# Reshaping a minibinder's interface with an anti-sigma factor antagonist

The target, an anti-sigma factor antagonist from Amycolatopsis bartoniae (possibly one domain of it): MRVNVEKHGEGTVLAVSGDIDMVTAPEFEKQVLAVVRERPGTLVVDLGGVDFLGSAGLTALVAAHQEAGDHTELKVVAASSATARPLQLTGLDQEIPVFATRDEALGG

The starting design, a 76-residue minibinder: GSLPSKEEKKKILEELMKEYLEEYPSEELEKVFKAILSEAGYRFYDESFFYLIGKVSPEDAKILDEFERKFLSKLA

This is the structural model for those sequences.
């Protein structure tokens, strides 16, 4: 699993590639929480390179959403069945905004 | 849409858990499976997704990751 942090004006993109499973989710959670705690206006978690999103990764996204509170708008990019389907199956897409592209998530 | 019901997800989960316990007899694995089925987790996790409870061995973590991949494929 690889993580890259990019600044895009008032927003921050955390780009993830590989698998987010029970082995890798602790590092994923650590990375996303570190960014949220910097209090960006918007944080986009881009899962475009993610081949598997397990429940441990979904738990990390919930933790990030709770930490973001009112100070950071947390958004997710998920376009493949490997990422969008787990978000749909759990209903997490009803609590965290999910977009097909970075441009849509960053508000164009 | 095409989302399975909670009952359908629970049946698939229970059947796959039974298969895994037959192949990988483990008291630790059985405890994790029971915790998943008890609905003891976040409100958005139901019987179809695992809540990681406590610390599992690296070997058990790999088995649980394989289990979850198979479970999600059955829900496709």
């Amino acid at each position: 699993m690889r993580v890259n942090v990019e600044k895009h004006g008032e927003g921050t993109v955390l780009a993830v590639s590989g698998d987010i499973d029970m082995v890798t989710a602790p590092e994923f959670e650590k990375q996303v929480l570190a960014v949220v705690r910097e209090r960006p206006g918007t944080l986009v978690v881009d899962l475009g390179g993610v081949d598997f999103l397990g429940s441990a990764g979904l738990t990390a996204l919930v933790a990030a959403h709770q930490e973001a509170g009112d100070h950071t708008e947390l958004k997710v990019v998920a376009a493949s069945s490997a990422t969008a389907r787990p978000l749909q199956l759990t209903g997490l897409d009803q609590e965290i905004p999910v977009f097909a592209t970075r441009d849509e998530a960053l508000g164009g | 849409g095409s989302l399975p019901s909670k009952e359908e997800k629970k049946k698939i989960l229970e059947e796959l858990m039974k298969e895994y316990l037959e192949e990988y007899p483990s008291e630790e694995l059985e405890k994790v499976f029971k915790a998943i089925l008890s609905e003891a987790g976040y409100r958005f996790y139901d019987e179809s997704f695992f809540y990681l409870i406590g610390k599992v061995s690296p070997e058990d973590a790999k088995i649980l990751d394989e289990f979850e991949r198979k479970f999600l494929s059955k829900l496709a």

One side of the target's site consists of loops carrying the acidic Asp19 and Asp21 and the hydrophobic Met22 and Phe52. These are met mainly by the binder's helix 4. The site continues across helical residues, including Ser55, Leu58, Leu89 and Glu95, with both ends of the binder reaching Leu89.

Each round applies substitutions to the working design, the best so far, and compares the variant with it. All structures and binding effects here are computed, and only experiments could confirm them.

## Contacts near the target's Asp21, Met22 and Leu89

In round 1, swapping in p.Phe50Ser and p.Asp65Lys is predicted to weaken binding. Both original residues lie against the target's Met22, and Asp65, in helix 4, also hydrogen-bonds to its backbone. Lysine might seem a better neighbour for the target's Asp21, but it cannot accept that bond, while serine gives up helix 3's aromatic contact. The variant has no reliable placement, and either change could be responsible.

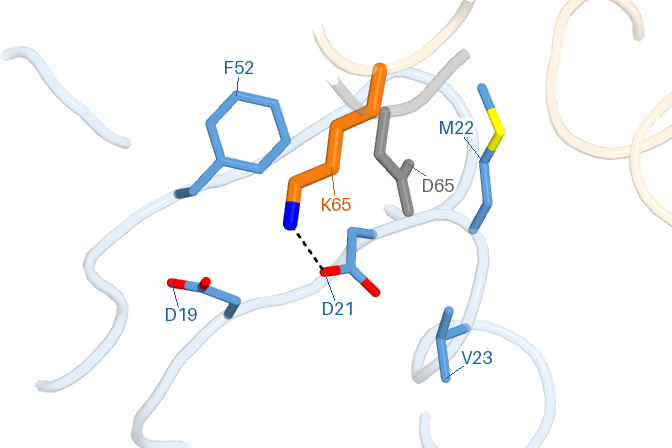
Close-up of p.Asp65Lys near the target's Asp19, Asp21 and Met22, with the old side chain gray, the new one orange and target residues blue. Here and below, any dashes link polar atoms that lie close in one sampled model; the text counts only contacts that most of the models share.

In round 2, p.Leu3Ala with p.Leu64Gln reduces predicted binding. Leu3, in the binder's opening loop, rests on the target's Gln88 and Leu89, and Leu64, in helix 4, on the target's Met22. Shrinking one and making the other polar probably removes hydrophobic cover at both places, although the variant's position is too uncertain to check.

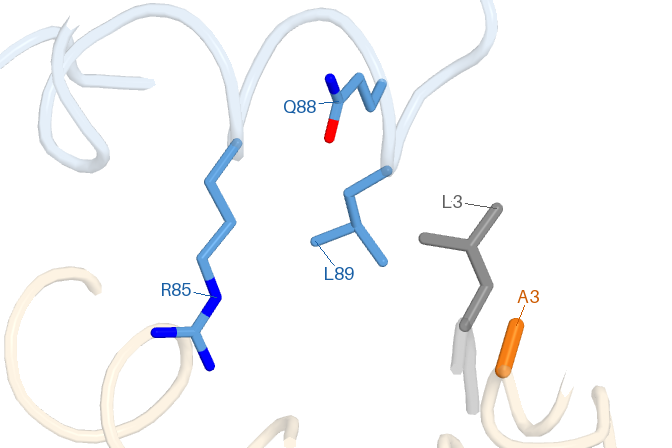
Close-up of p.Leu3Ala with the target's Arg85, Gln88 and Leu89.

Were the binder to take on round 3's p.Phe50Leu and p.Arg69Tyr, the expected result would be a loss of binding. Arg69, in helix 4, forms salt bridges with the target's Asp19 and Asp21 and leans on its Phe52. Tyrosine cannot supply that charge, and leucine offers less surface at position 50. No dependable binding arrangement emerges, and the starting sequence remains the working design.

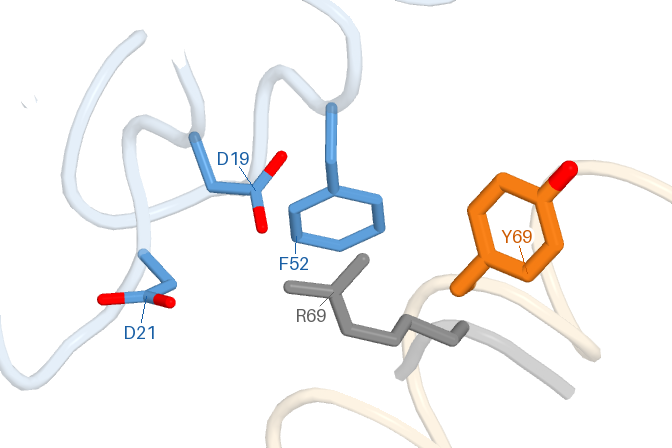
Close-up of p.Arg69Tyr with the target's Asp19, Asp21 and Phe52.

## Helix 2 and the binder's N-terminal end

Given p.Ser38Leu in round 4, predicted binding stays about level. Neither side chain at this helix 2 position makes lasting contact with the target, so the added hydrophobic surface apparently goes unused. The binder's Phe50 picks up the target's Thr59, but the substitution is not kept.

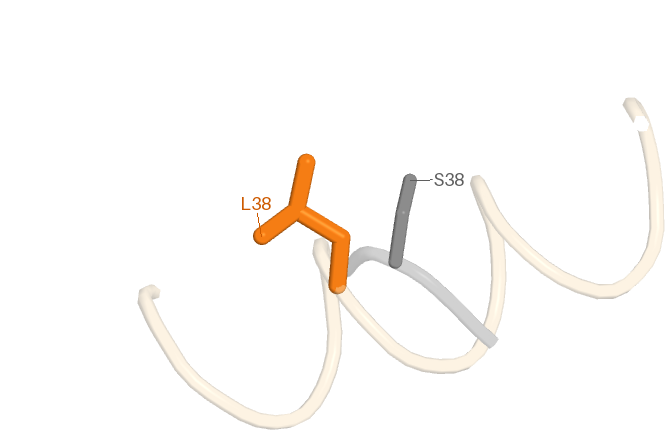
Close-up of p.Ser38Leu, with no target residue near enough to be drawn.

In round 5's p.Glu39Phe and p.Ala40Tyr variant, the modelled hold on the target is stronger. Neither original helix 2 residue engages the target steadily. Phe39 now covers the target's Ser55, Leu58, Thr59 and Thr90, while Tyr40 meets Ser55 and Thr90. The binder shifts, bringing helix 3 against the target's Ala56 and Thr59 and drawing its own Glu68 off the target's Phe52. The broad rings plausibly fill vacant space over these small or nonpolar side chains, and both enter the working design.

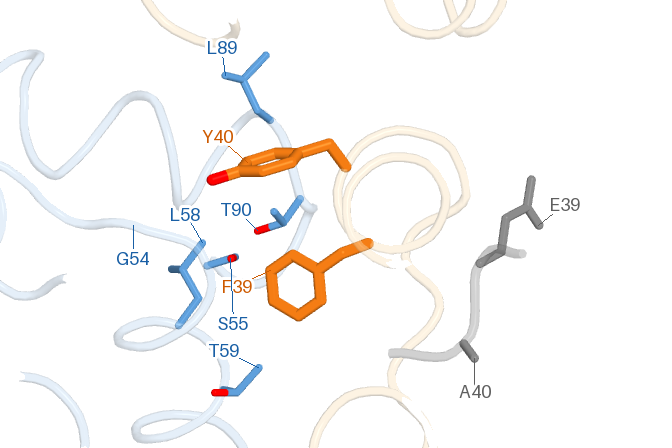
Close-up of p.Glu39Phe and p.Ala40Tyr near the target's Ser55, Leu58, Thr59 and Thr90, with the old binder laid onto the new pose.

From what the model says, round 6's p.Leu3His and p.Lys9Trp likely have little effect on binding. His3 gives up leucine's contact with the target's Gln88 and Leu89 and only grazes Arg85. In helix 1, Trp9 replaces a hydrogen bond to the target's Leu89 backbone with nonpolar contact. That leucine also gains the binder's Tyr40 and Phe71 but loses Pro4. The exchanges seem to cancel, and neither substitution is retained.

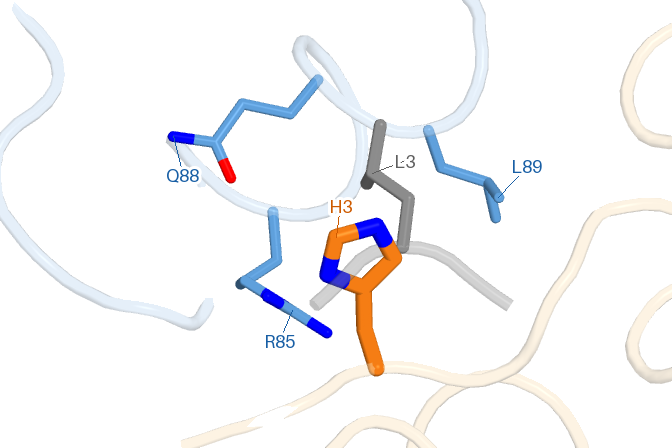
Close-up of p.Leu3His with the target's Arg85, Gln88 and Leu89.

## Around the target's Phe52 and Ser55

In round 7, swapping in p.Tyr40Leu and p.Arg69Asn is predicted to leave a much weaker binder, with no clear placement. Leucine lacks the ring that Tyr40 sets against the target's Ser55 and Thr90. Asparagine is too short and neutral to reproduce Arg69's salt bridges to the target's aspartates. Their separate costs are unknown.

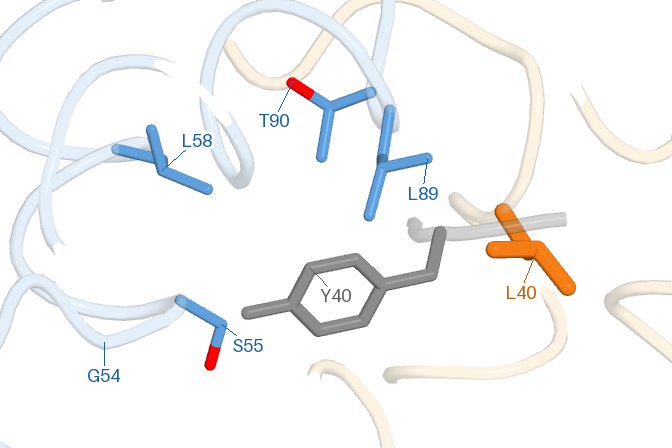
Close-up of p.Tyr40Leu with the target's Ser55, Leu89 and Thr90.

In round 8, p.Asp65Tyr with p.Glu68Ser sharply reduces computed binding. Glu68, in helix 4, sits over the target's Gly54 and hydrogen-bonds to both the backbone and side chain of Ser55. Serine probably cannot reach that far, and tyrosine is a bulky substitute for the carboxylate at the target's Met22 backbone. The model cannot position this variant with confidence.

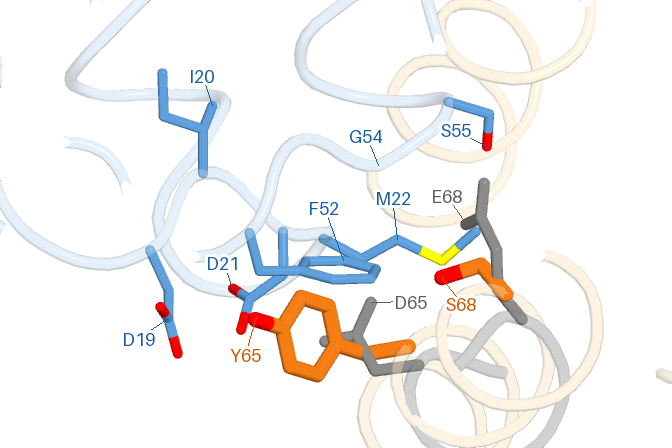
Close-up of p.Asp65Tyr and p.Glu68Ser near the target's Asp21, Met22 and Ser55, with the variant laid onto the earlier design's pose.

Were the binder to take on p.Glu68Arg in round 9, the predicted result would be a large loss of binding. This lone substitution is enough to leave the placement uncertain. The target's Ser55 lies near the start of a helix, where exposed backbone NH groups suit a negative hydrogen-bond acceptor. Arginine has length but is a positive donor, so this round and the previous one suggest that both reach and acceptor chemistry matter. The round 5 design stays in place.

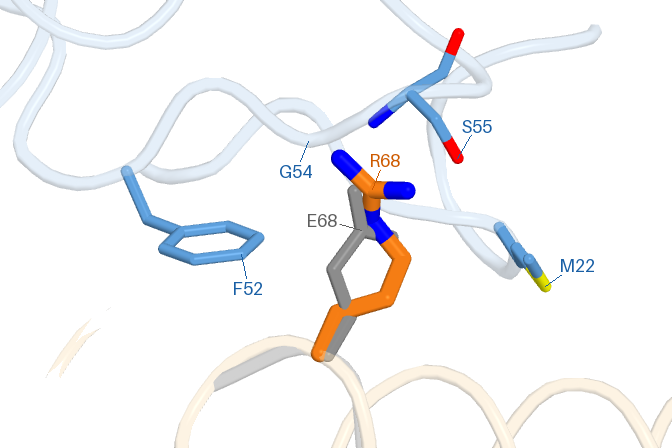
Close-up of p.Glu68Arg near the target's Gly54 and Ser55, with the variant laid onto the earlier design's pose.

## From the target's Met22 across to Glu95

Given p.Ile36Leu in round 10, predicted binding rises. In helix 2, Ile36 contacts the target's Met22, whereas Leu36 only brushes Ser55. Elsewhere, the binder's Val56 reaches Met22, and its Ile53 replaces Phe49 against the target's Thr59. Direct contact does not explain the gain; a side chain without isoleucine's branch near the backbone may let the helices settle better. Leu36 is carried forward.

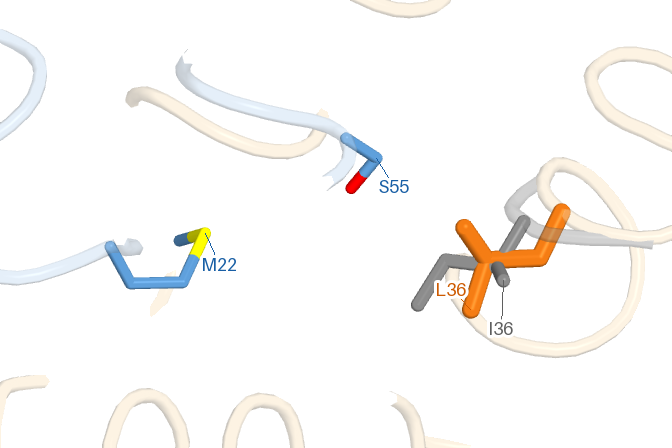
Close-up of p.Ile36Leu with the target's Met22 and Ser55.

In round 11's p.Arg43His and p.Asp65Glu variant, the computed hold on the target is weaker. In the loop after helix 2, Arg43 now only skims the target's Thr90, while His43 rests against it and bonds to the Leu89 backbone. Glu65, however, loses contact with the target's Met22, including the backbone bond, and remains beside the like-charged Asp21. The binder's Val56 and Ala61 also leave Met22. Those losses probably outweigh histidine's contacts, and the pair is dropped.

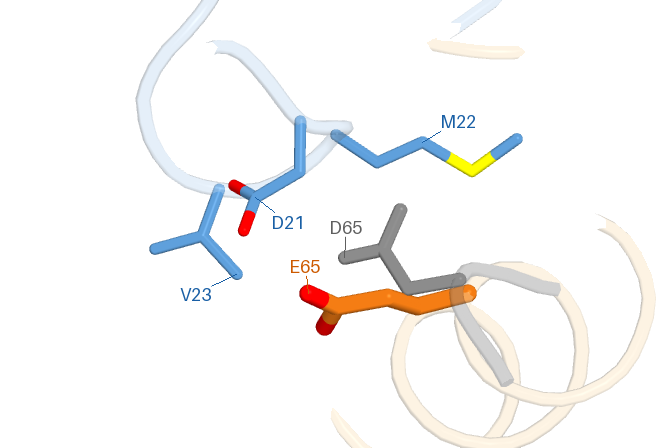
Close-up of p.Asp65Glu with the target's Asp21, Met22 and Val23.

From what the model says, round 12's p.Lys31Glu and p.Leu36Met likely enhance binding. Both lie in helix 2. Position 31 stays clear of the target, and Met36 lightly touches its Met22 as well as Ser55. The binder's Phe44 gains the target's Gly91 and Glu95, and Phe39 regains Thr59, while Val56 and Ala61 leave Met22. The benefit appears indirect and cannot be assigned to either substitution. Both join the working design.

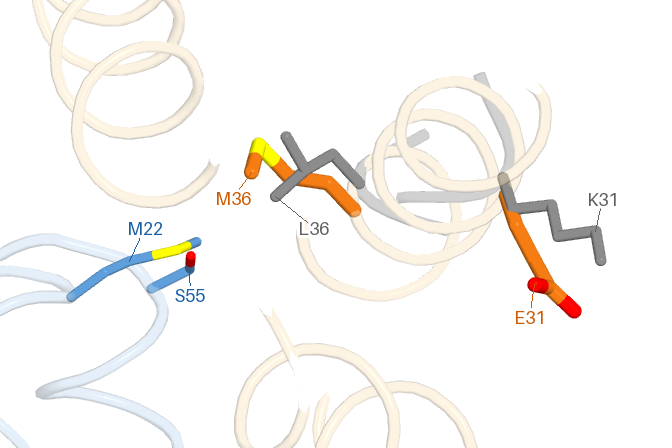
Close-up of p.Leu36Met and p.Lys31Glu, with the target's Met22 and Ser55.

## Helix 3 and the target's Thr59

In round 13, swapping in p.Arg43Asp and p.Phe50Arg is predicted to give a stronger binder. Position 43 has no stable target contact before or after. Phe50 lies on the target's Thr59 and Val62; Arg50 keeps Thr59 and adds a salt bridge to Glu29. The binder's Tyr45 gains a hydrogen bond to the target's Glu95, although Phe49 and Ile53 leave Thr59. Arginine's nonpolar stem and charged tip plausibly suit this spot, but Asp43 may contribute too. Both are adopted.

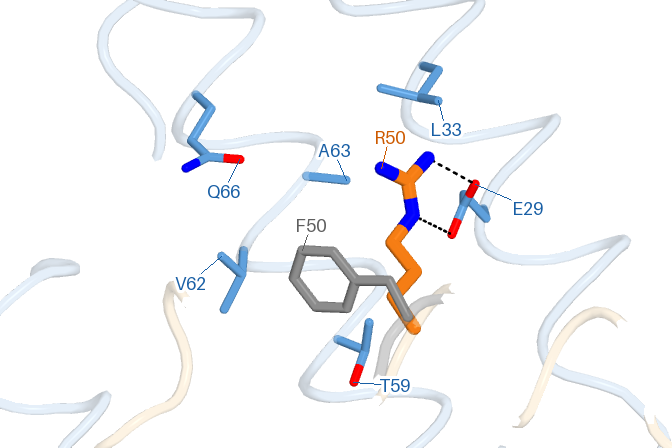
Close-up of p.Phe50Arg with the target's Glu29, Thr59 and Val62.

In round 14, p.Ile53Gln with p.Leu64Val reduces predicted binding. Gln53 preserves isoleucine's contacts with the target's Met22 and Ala56 and adds a hydrogen bond to Thr59. Val64 still touches Met22, but the binder's Ser2 loses its backbone bond to the target's Arg85. The new bond may not repay placing an amide on a nonpolar patch, or valine may cover Met22 less well.

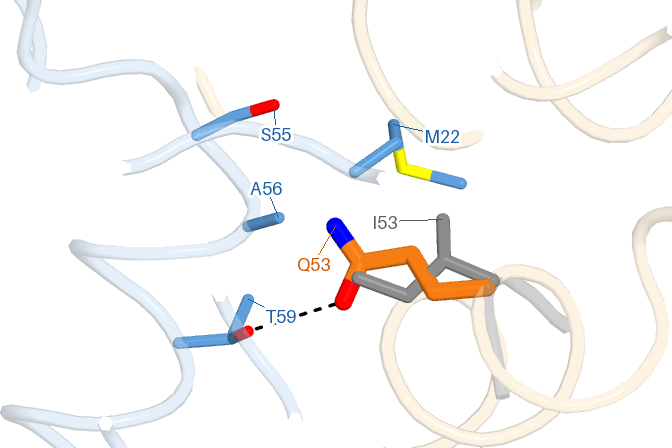
Close-up of p.Ile53Gln with the target's Met22, Ala56 and Thr59.

Were the binder to take on p.Ile53Met in round 15, the modelled result would be a loss of binding. Met53 keeps the target's Met22 and Ala56 and extends to Thr59, which the binder's Phe39 loses. Methionine is hydrophobic too, so isoleucine's compact, branched shape may matter more here than extra reach.

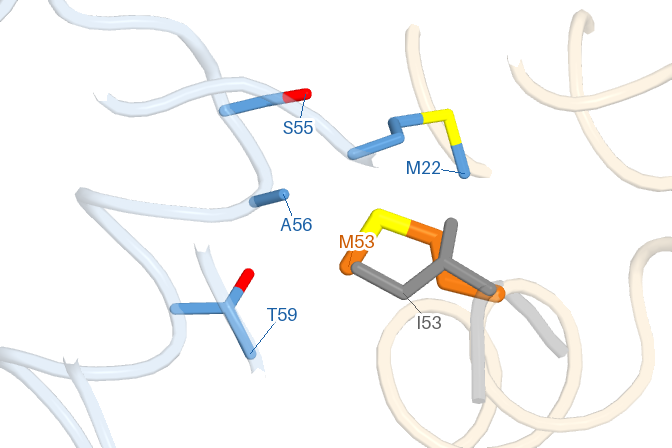
Close-up of p.Ile53Met with the target's Met22, Ala56 and Thr59.

Given p.Glu15Lys and p.Ile53Gln in round 16, predicted binding drops steeply. Position 15, in helix 1, stays off the target. Gln53 again meets the target's Met22 and Ala56, this time without bonding to Thr59. The binder's Ser2 and Tyr45 lose the target's Arg85 and Gln66, respectively. The result fits a preference for isoleucine, though the contacts do not account for its size.

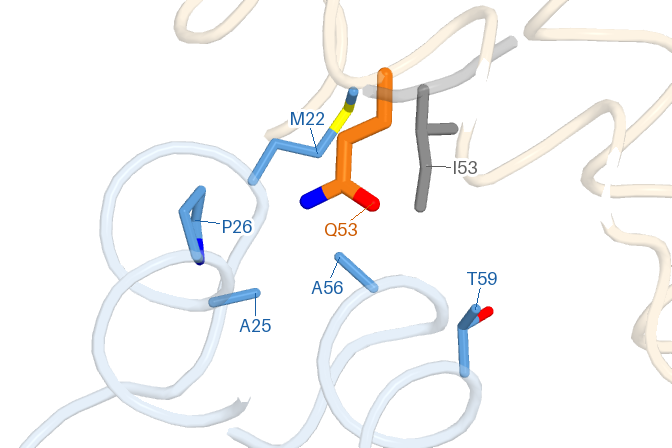
Close-up of p.Ile53Gln with the target's Met22, Pro26, Ala56 and Thr59.

In round 17's p.Arg50Trp and p.Leu64Phe variant, the expected hold on the target is weaker. Trp50 spreads over the target's Thr59, Val62 and Ala63 but forfeits the Glu29 salt bridge. Phe64 contacts the target's Met22, as leucine does. Helix 3 gains further contact with Thr59, while the binder's Tyr45 no longer rests against the target's Glu95. The added packing may not compensate for the lost charge pair, although Phe64 could share the cost.

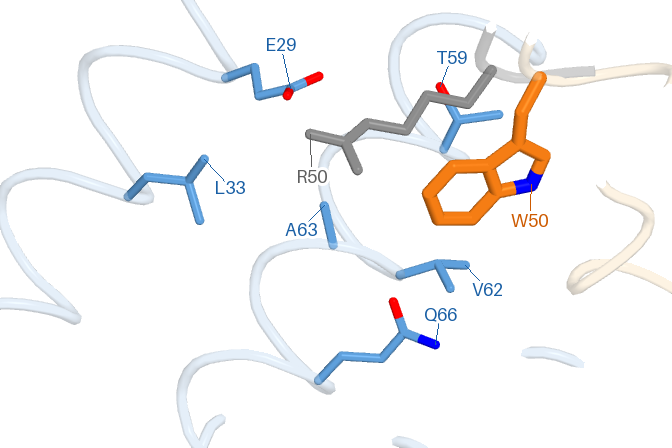
Close-up of p.Arg50Trp with the target's Glu29, Thr59, Val62 and Ala63.

## The interface as a whole

The best design overall comes from round 13. It has a confidently modelled interface and is predicted to bind far better than the start. Relative to the starting sequence, it carries p.Lys31Glu, p.Ile36Met, p.Glu39Phe, p.Ala40Tyr, p.Arg43Asp and p.Phe50Arg.

Its sequence: GSLPSKEEKKKILEELMKEYLEEYPSEELEEVFKAMLSFYGYDFYDESFRYLIGKVSPEDAKILDEFERKFLSKLA

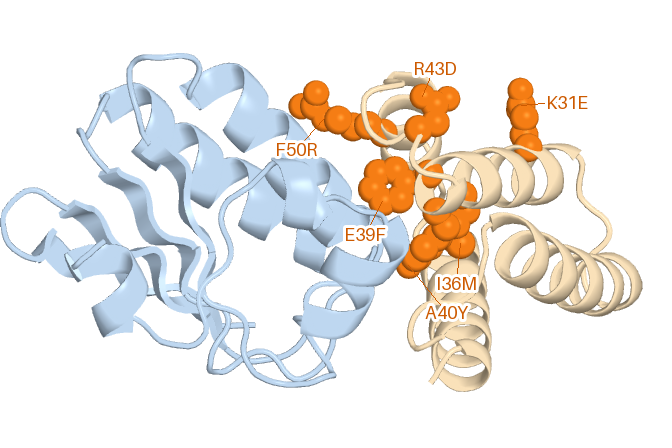
The final complex, with the target pale blue, the binder pale orange and side chains that differ from the start shown as orange spheres.

The predictions favor aromatic residues at binder positions 39 and 40, covering the target's Ser55, Leu58, Thr59 and Thr90. The binder's Phe44 and Tyr45 extend that cover toward the target's Val62 and Glu95. Near the target's Met22, they favor branched hydrophobic side chains, Ile53 and Leu64, supported by leucine or methionine at position 36.

They also favor precisely placed polar groups: the binder's Glu68 at the target's Ser55, Asp65 at the Met22 backbone, Arg69 at Asp19 and Asp21, and Arg50 at Glu29. Of these, only Glu68 is tested alone, so the case for the others is less direct.

The changes to avoid, on these predictions, are reversing the charge at position 68, removing those salt bridges, replacing Asp65 merely because it neighbours an acid, and trading Ile53 for a longer, flexible side chain. Extra contacts bring little predicted benefit when they displace ones that already suit the target.